# Reading a helical face: a small binder on thiamine-phosphate synthase

The surface in question is a patch of two helices and the loops beside them. One target helix offers A30, D31 and L34. The other runs from P61 to N73, with a greasy stripe of A66, L67, I69 and A70 and charged or polar residues, K65, R72 and N73, around it. Loop residues D28, L58 and N60 sit at one edge, and the acid E93 lies near K65.

The target is thiamine-phosphate synthase from Histophilus somni, an enzyme that helps make vitamin B1. Nothing here is measured: the structures are computed, and each mutation's effect is inferred from how a structure prediction model rates the interface.

Target sequence: MQHKYDIATAMRLYFIAGSQDVTHFASDPADNLLSVLEQALQAGITCYQFREKGKRALQNPIAYKALAIACRNLCRKYKVPFVVNDDVALAVEIGADGIHVGQTDMPPHQVKRLCTGKCFVGTSVNTIEQGLIAQNDPNVDYFGVGPIFPTQSKEDAEPVLSPAFITQIRANHIDKPMVAIGGIKVKDVAMLMAKGANGVAVISAITQSNHIEKTVKELLR

## The starting binder

The binder is a 65-residue helical miniprotein. Its helix 2 places F29 against L34, A66, L67 and A70, while R30 pairs with D28. Its helix 3 lays I50 and V54 along the greasy stripe, with D47 reaching K65 and N51 reaching R72 and N73.

Starting binder sequence: MSVMSPEEEESMRKIRKFFNHAAENGYSFREAAELFYEELPDVLTSDRVINGGVDAFLEARAARQ

Modelled complex:
């Protein structure tokens, strides 16, 4: 039986990565991802999103699925929710805890139907109008807002929103769990939380860290 | 949960052995995952069977650390 997660708590430190984010080491990027993820889990991240996409990601379908299963198993070992980015079919097939979809992906009600209500669903919010839609959609359990700061971690990043956008979201009575993403560093976390984020999502802050345990602990305070 | 068929049980034994061997001999996870289908063409690729291989690789990797 699937346990319910406290979604707001899961947003506290949300790690997003795929093998394409760990190509700067000498060993194979898939092995690097597993190593980085395990270190991040040991250090105390509260949610992980498997985001394996782009030209540098695994292209072999079997290897892609095996890597997703490996990441899911590591998350389960540490009792951290495992989220799949975009690929609803994969998420359902391997029993992901959550699914994250963008504005042009499958609508949240269909995602909930396909996972038989057993997964939590997140969406990306870049405008107040999108936030109001997400707030009023019973199928949306959380949303990500970003990029807050400039970032090169995603090739398809939207225009920078700035921290003021978080304040604006909450001023419009949009109160679902929210995770801030895009260019976030340790020094930014306290301010983003004070503006109303339930947590922060990071890619490079962890994948590029020379000391993952220390970085994760600093992101957690 | 469900009882594995004889075909799944055989696939599970083969894939676990393959992934364990790959990890013990220094093959990367990607190499193991991409090559097992060529090396084990009769193995079922159900989620349960693939998960068995993944577990074997991760267990062997953890034992080396």

Each design below is built on the running best and compared with it.

## N60, the D31 edge and the greasy stripe

The first design carries two mutations, E34Y and R61Y. Binder E34, on helix 2, packs against target N60. Binder R61, near the end of helix 3, only grazes D31, L34 and S35. If this pair is engineered into the binder, the target is predicted to find it a much looser partner. The model no longer settles on a placement for the binder, so there are no new contacts to read. Both mutations swap a charged side chain for a bulky aromatic one, and which does the harm can't be separated. The starting binder remains the running best.

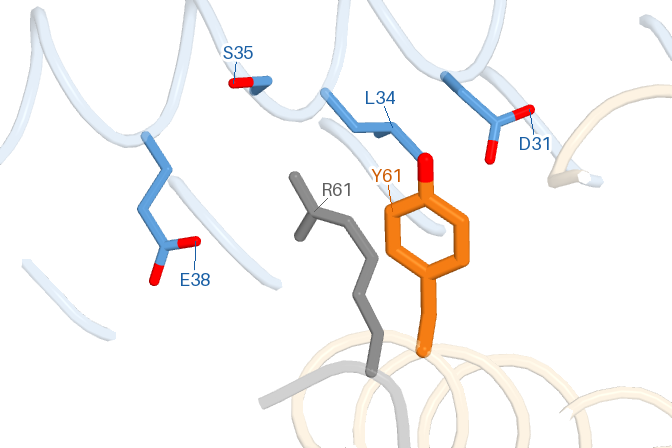
R61Y laid onto the earlier design's pose, near target residues D31, L34, S35 and E38, with the old side chain gray, the new one orange and the target's residues blue. Here and below, any dashes link polar atoms that lie close in one sampled model; the text follows the consensus of the predictions, so the two can differ.

Next comes I50L. I50 sits in helix 3 and packs against target A66 and I69. The binder with I50L is predicted to outbind the running best by a clear margin. L50 keeps both contacts and adds K65. The likely reason is that leucine, equally greasy but differently branched, spreads a little further along this surface. I50L is carried forward.

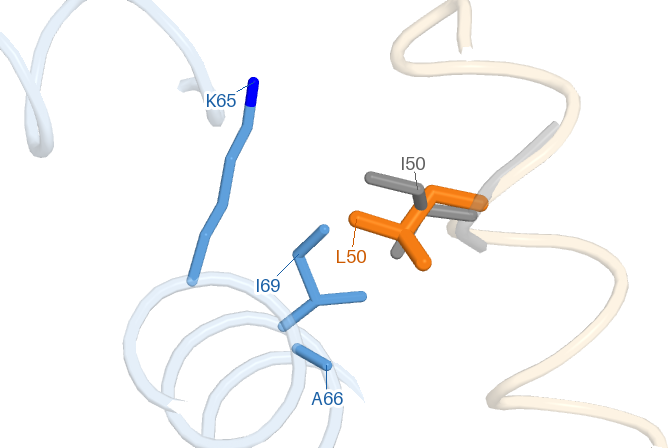
I50L in close-up, with target residues K65, A66 and I69.

## The D28 corner and the polar end of the stripe

R30G removes a whole side chain from helix 2. R30 packs against target D28 and L58 and forms a salt bridge with D28. If R30G is applied, binding is predicted to go down. G30 keeps only a backbone hydrogen bond to D28, and elsewhere D47 trades its salt bridge with K65 for one with R72. The simplest inference is that the lost positive charge was useful beside an acid. R30 stays.

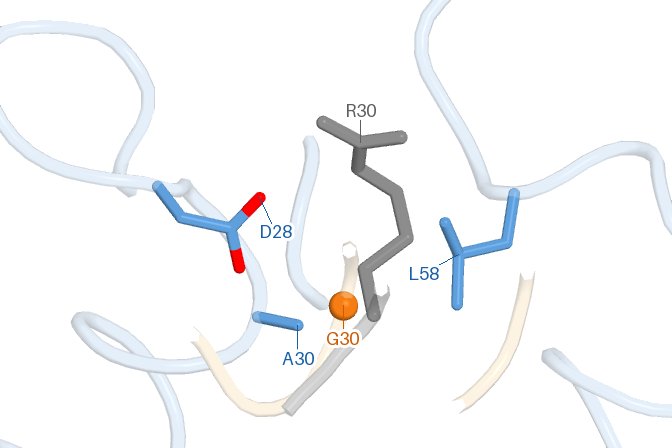
R30G in close-up, with target residues D28, A30 and L58.

N51L changes a polar residue in the middle of helix 3. N51 packs against I69 and hydrogen-bonds to R72 and N73. With the running best as the point of comparison, the predicted outcome for N51L is a loss, and a large one. No dependable placement emerges. Leucine could still offer grease to I69, but it can't hydrogen-bond to R72 or N73, which probably matters here. N51 stays.

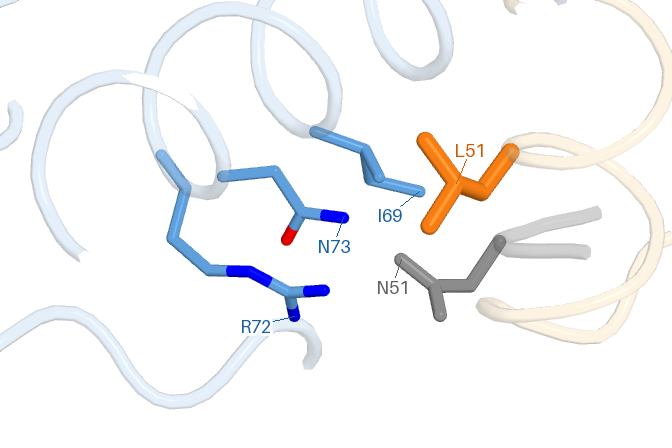
N51L in close-up, with target residues I69, R72 and N73.

S28M sits in the loop just before helix 2, where S28 packs against target D28. Once S28M is considered, binding is expected to decrease sharply relative to the running best. Yet M28 still touches D28 and reaches D31 as well, so the contacts don't explain the drop. A larger, greasy side chain between two acids may simply be poorly matched. S28 stays.

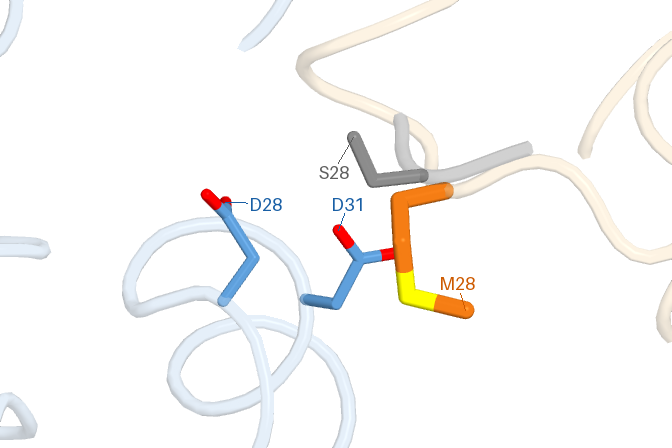
S28M in close-up, with target residues D28 and D31.

## Along helix 3, from D31 to N73

The next design pairs S28V with F57L. S28 packs against target D28, and F57, on helix 3, only brushes D31. If both are engineered in, the target is predicted to find the binder a far looser partner. No clear pose survives. Valine, like methionine, puts grease beside D28, but the F57L change clouds its share of the blame. Neither mutation is kept.

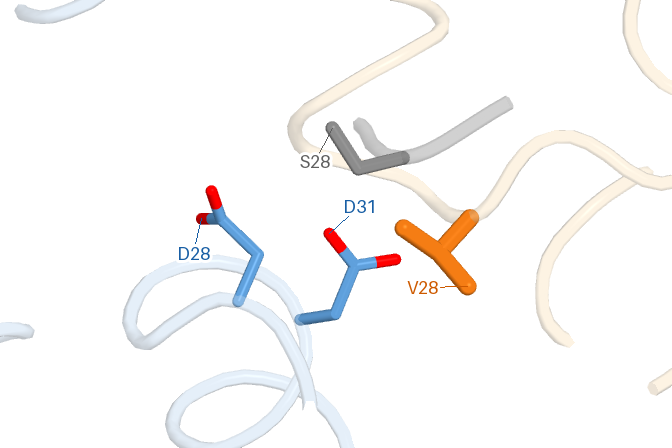
S28V laid onto the earlier design's pose, with target residues D28 and D31.

V54L adds a single carbon to a residue at the center of the stripe, where V54 packs against A66, I69 and A70. The binder with V54L is predicted to underperform the running best by a wide margin. The model finds no settled arrangement. Since both side chains are greasy, size is the likelier culprit: there may be no room for more bulk here. V54 stays.

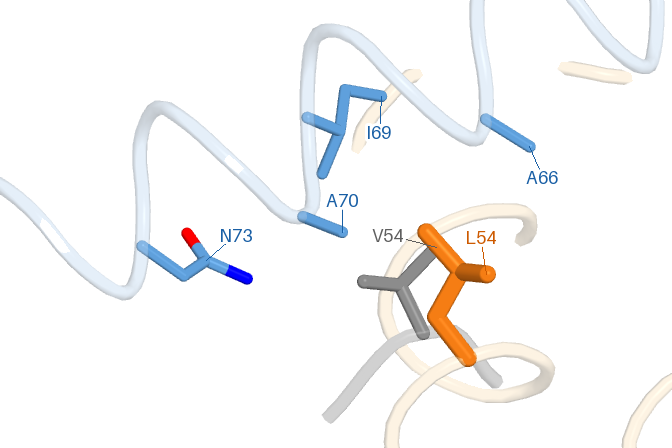
V54L in close-up, with target residues A66, I69, A70 and N73.

N51I comes together with F57Y. N51 packs against I69 and hydrogen-bonds to R72 and N73, while F57 brushes D31. If the two are applied, binding is predicted to go down. I51 keeps I69 but loses both hydrogen bonds, and Y57 gains one to D31. That new bond evidently doesn't make up the difference. The result fits a need for polarity at position 51, though the pair can't be untangled. Both are dropped.

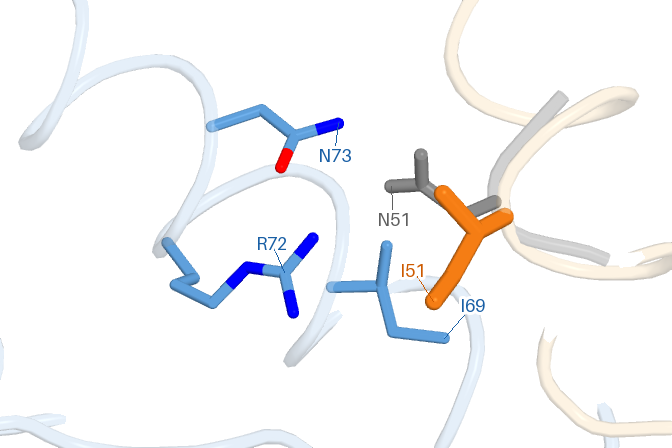
N51I in close-up, with target residues I69, R72 and N73.

N51D with D55N moves a negative charge from one helix 3 position to another. N51 has the contacts just described, and D55 hydrogen-bonds to N73. Against the running best, the predicted outcome is a wash. D51 still packs against I69 and bonds to N73, now with a salt bridge to R72, and N55 keeps its bond to N73. An acid beside the positive R72 is a sensible replacement for asparagine, but it brings no visible gain. The running best is unchanged.

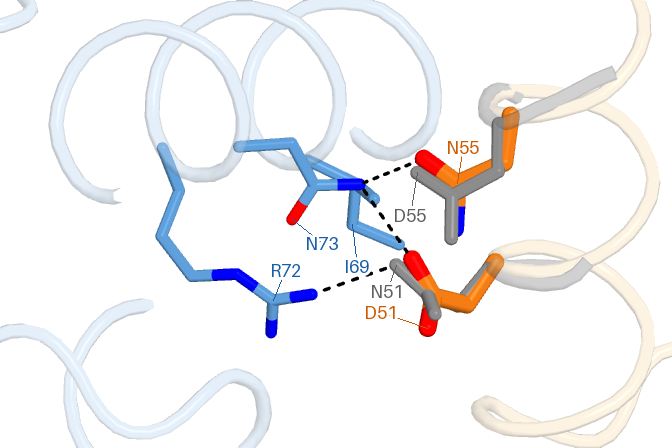
N51D and D55N in close-up, with target residues I69, R72 and N73.

R61H returns to the D31 edge, this time alone. In the running best, the R61 side chain hydrogen-bonds to the backbone of D31. With R61H, binding is expected to decrease greatly relative to the running best. The placement becomes unreliable. Histidine is shorter and mostly uncharged, so it is probably a poor stand-in for arginine near an acid. R61 stays.

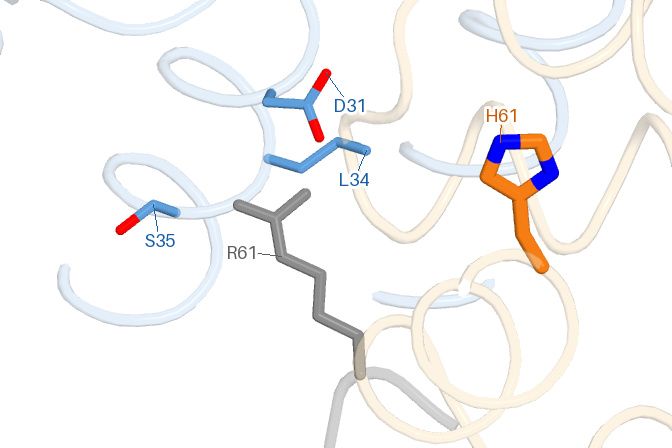
R61H laid onto the earlier design's pose, with target residues D31, L34 and S35.

## Between K65, R72 and N60

Y37H and D47E arrive together. Y37, on helix 2, packs against target I62. D47, at the start of helix 3, forms a salt bridge with K65. If this pair is engineered into the binder, the target is predicted to find it a much tighter partner. H37 still packs against I62. E47 gives up K65 but forms a salt bridge with R72 and packs against I69 and I94. One extra carbon plausibly lets the same negative charge reach further, although the gain belongs to the pair. Both are carried forward.

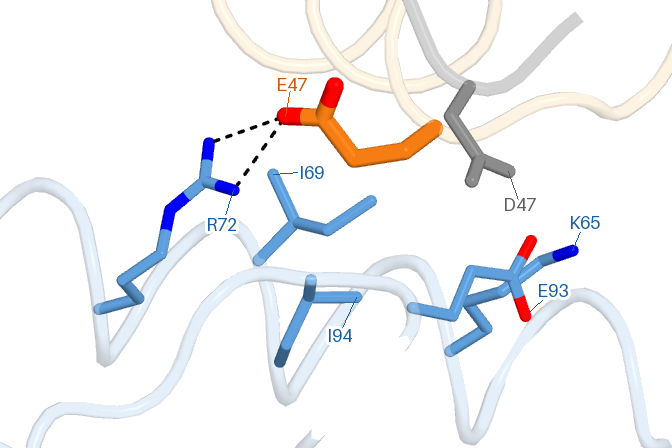
D47E in close-up, with target residues K65, I69, R72, E93 and I94.

S11N lies on helix 1, where S11 has no steady contact with the target. The binder with S11N is predicted to outbind the running best clearly. N11 doesn't touch the target either. Elsewhere, H37 gains a hydrogen bond to N60 and A33 gains packing against I62, but the contacts don't show how position 11 would cause this. S11N is carried forward.

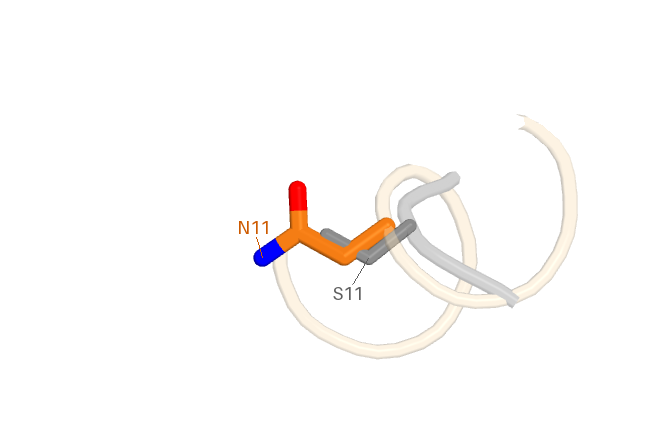
S11N in close-up, with no target residue near enough to be drawn.

E47A trims the side chain that forms a salt bridge with R72 and packs against I94. If E47A is applied, binding is predicted to go down steeply. A47 is left with E93, through packing and a backbone hydrogen bond, and H37 loses N60. Alanine has no charge to offer R72, the most likely reason for the fall. E47 stays.

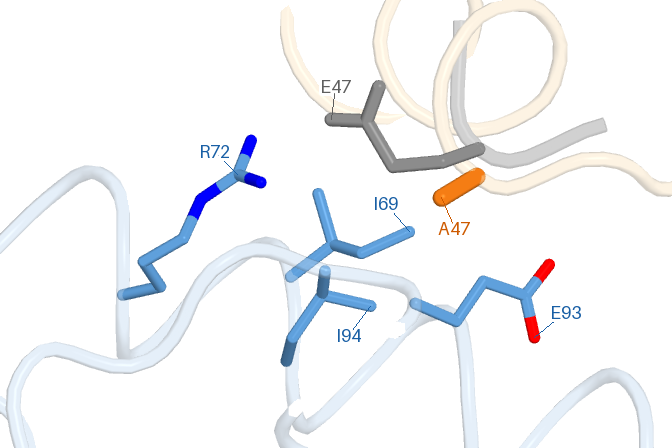
E47A in close-up, with target residues I69, R72, E93 and I94.

## The L34 edge

D55S is paired with L58F. Here D55 just grazes N73, and L58 has light contact with L34 and A70. The predicted outcome against the running best is a wash. S55 grazes N73 as before, and F58 packs more firmly against L34. A bigger greasy surface suits L34, but evidently adds little overall. Neither is kept.

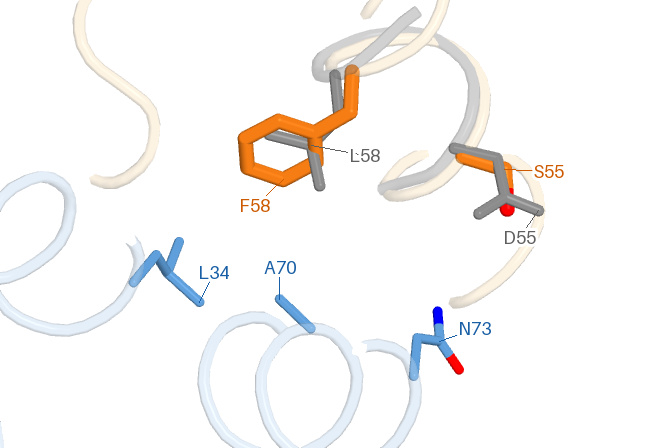
L58F and D55S in close-up, with target residues L34, A70 and N73.

N20T is paired with L58F. N20, on helix 1, has no steady target contact, and L58 is as before. Binding is expected to stay level with the running best. T20 remains clear of the target and F58 again packs against L34. The aromatic ring seems tolerated rather than rewarded. The running best stands.

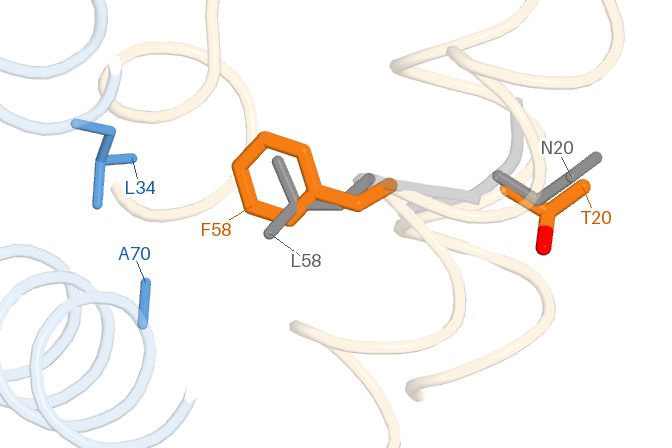
L58F and N20T in close-up, with target residues L34 and A70.

## The overall best

The overall best is the starting binder plus S11N, Y37H, D47E and I50L, and it is predicted to bind far more tightly than the start.

Final binder sequence: MSVMSPEEEENMRKIRKFFNHAAENGYSFREAAELFHEELPDVLTSERVLNGGVDAFLEARAARQ

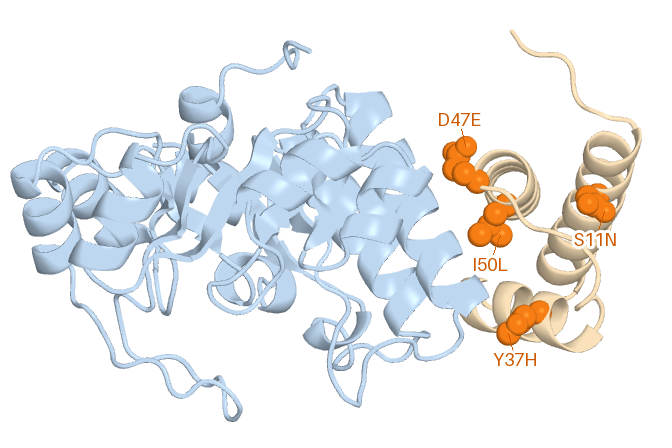
The whole final complex, with the target pale blue, the binder pale orange and the side chains that differ from the start shown as orange spheres.

## What this target wants from a binder

The predictions favor a greasy ridge on helix 3 with charged and polar residues around it. Position 50 does well with leucine against A66 and I69, and position 54 favors valine over the larger leucine. F29 covers the same stripe from helix 2, though it is never varied.

Around that ridge, charge should answer charge. Position 47 wants a long acid for R72: removing E47 is costly, even if its share of the earlier gain with Y37H is unknown. Position 51 favors a polar side chain that can reach N73. Asparagine serves, and aspartate looks equivalent alongside D55N. Arginine is favored at positions 30 and 61, facing the acids D28 and D31.

The predictions advise against greasy side chains at 51 and, with less certainty for valine than for methionine, at 28. They also advise against trading away R30, E47 or R61. Position 58 accepts leucine or phenylalanine in the combinations tried. S11N is a reminder that a residue far from the target can shift a prediction for reasons the contacts don't reveal.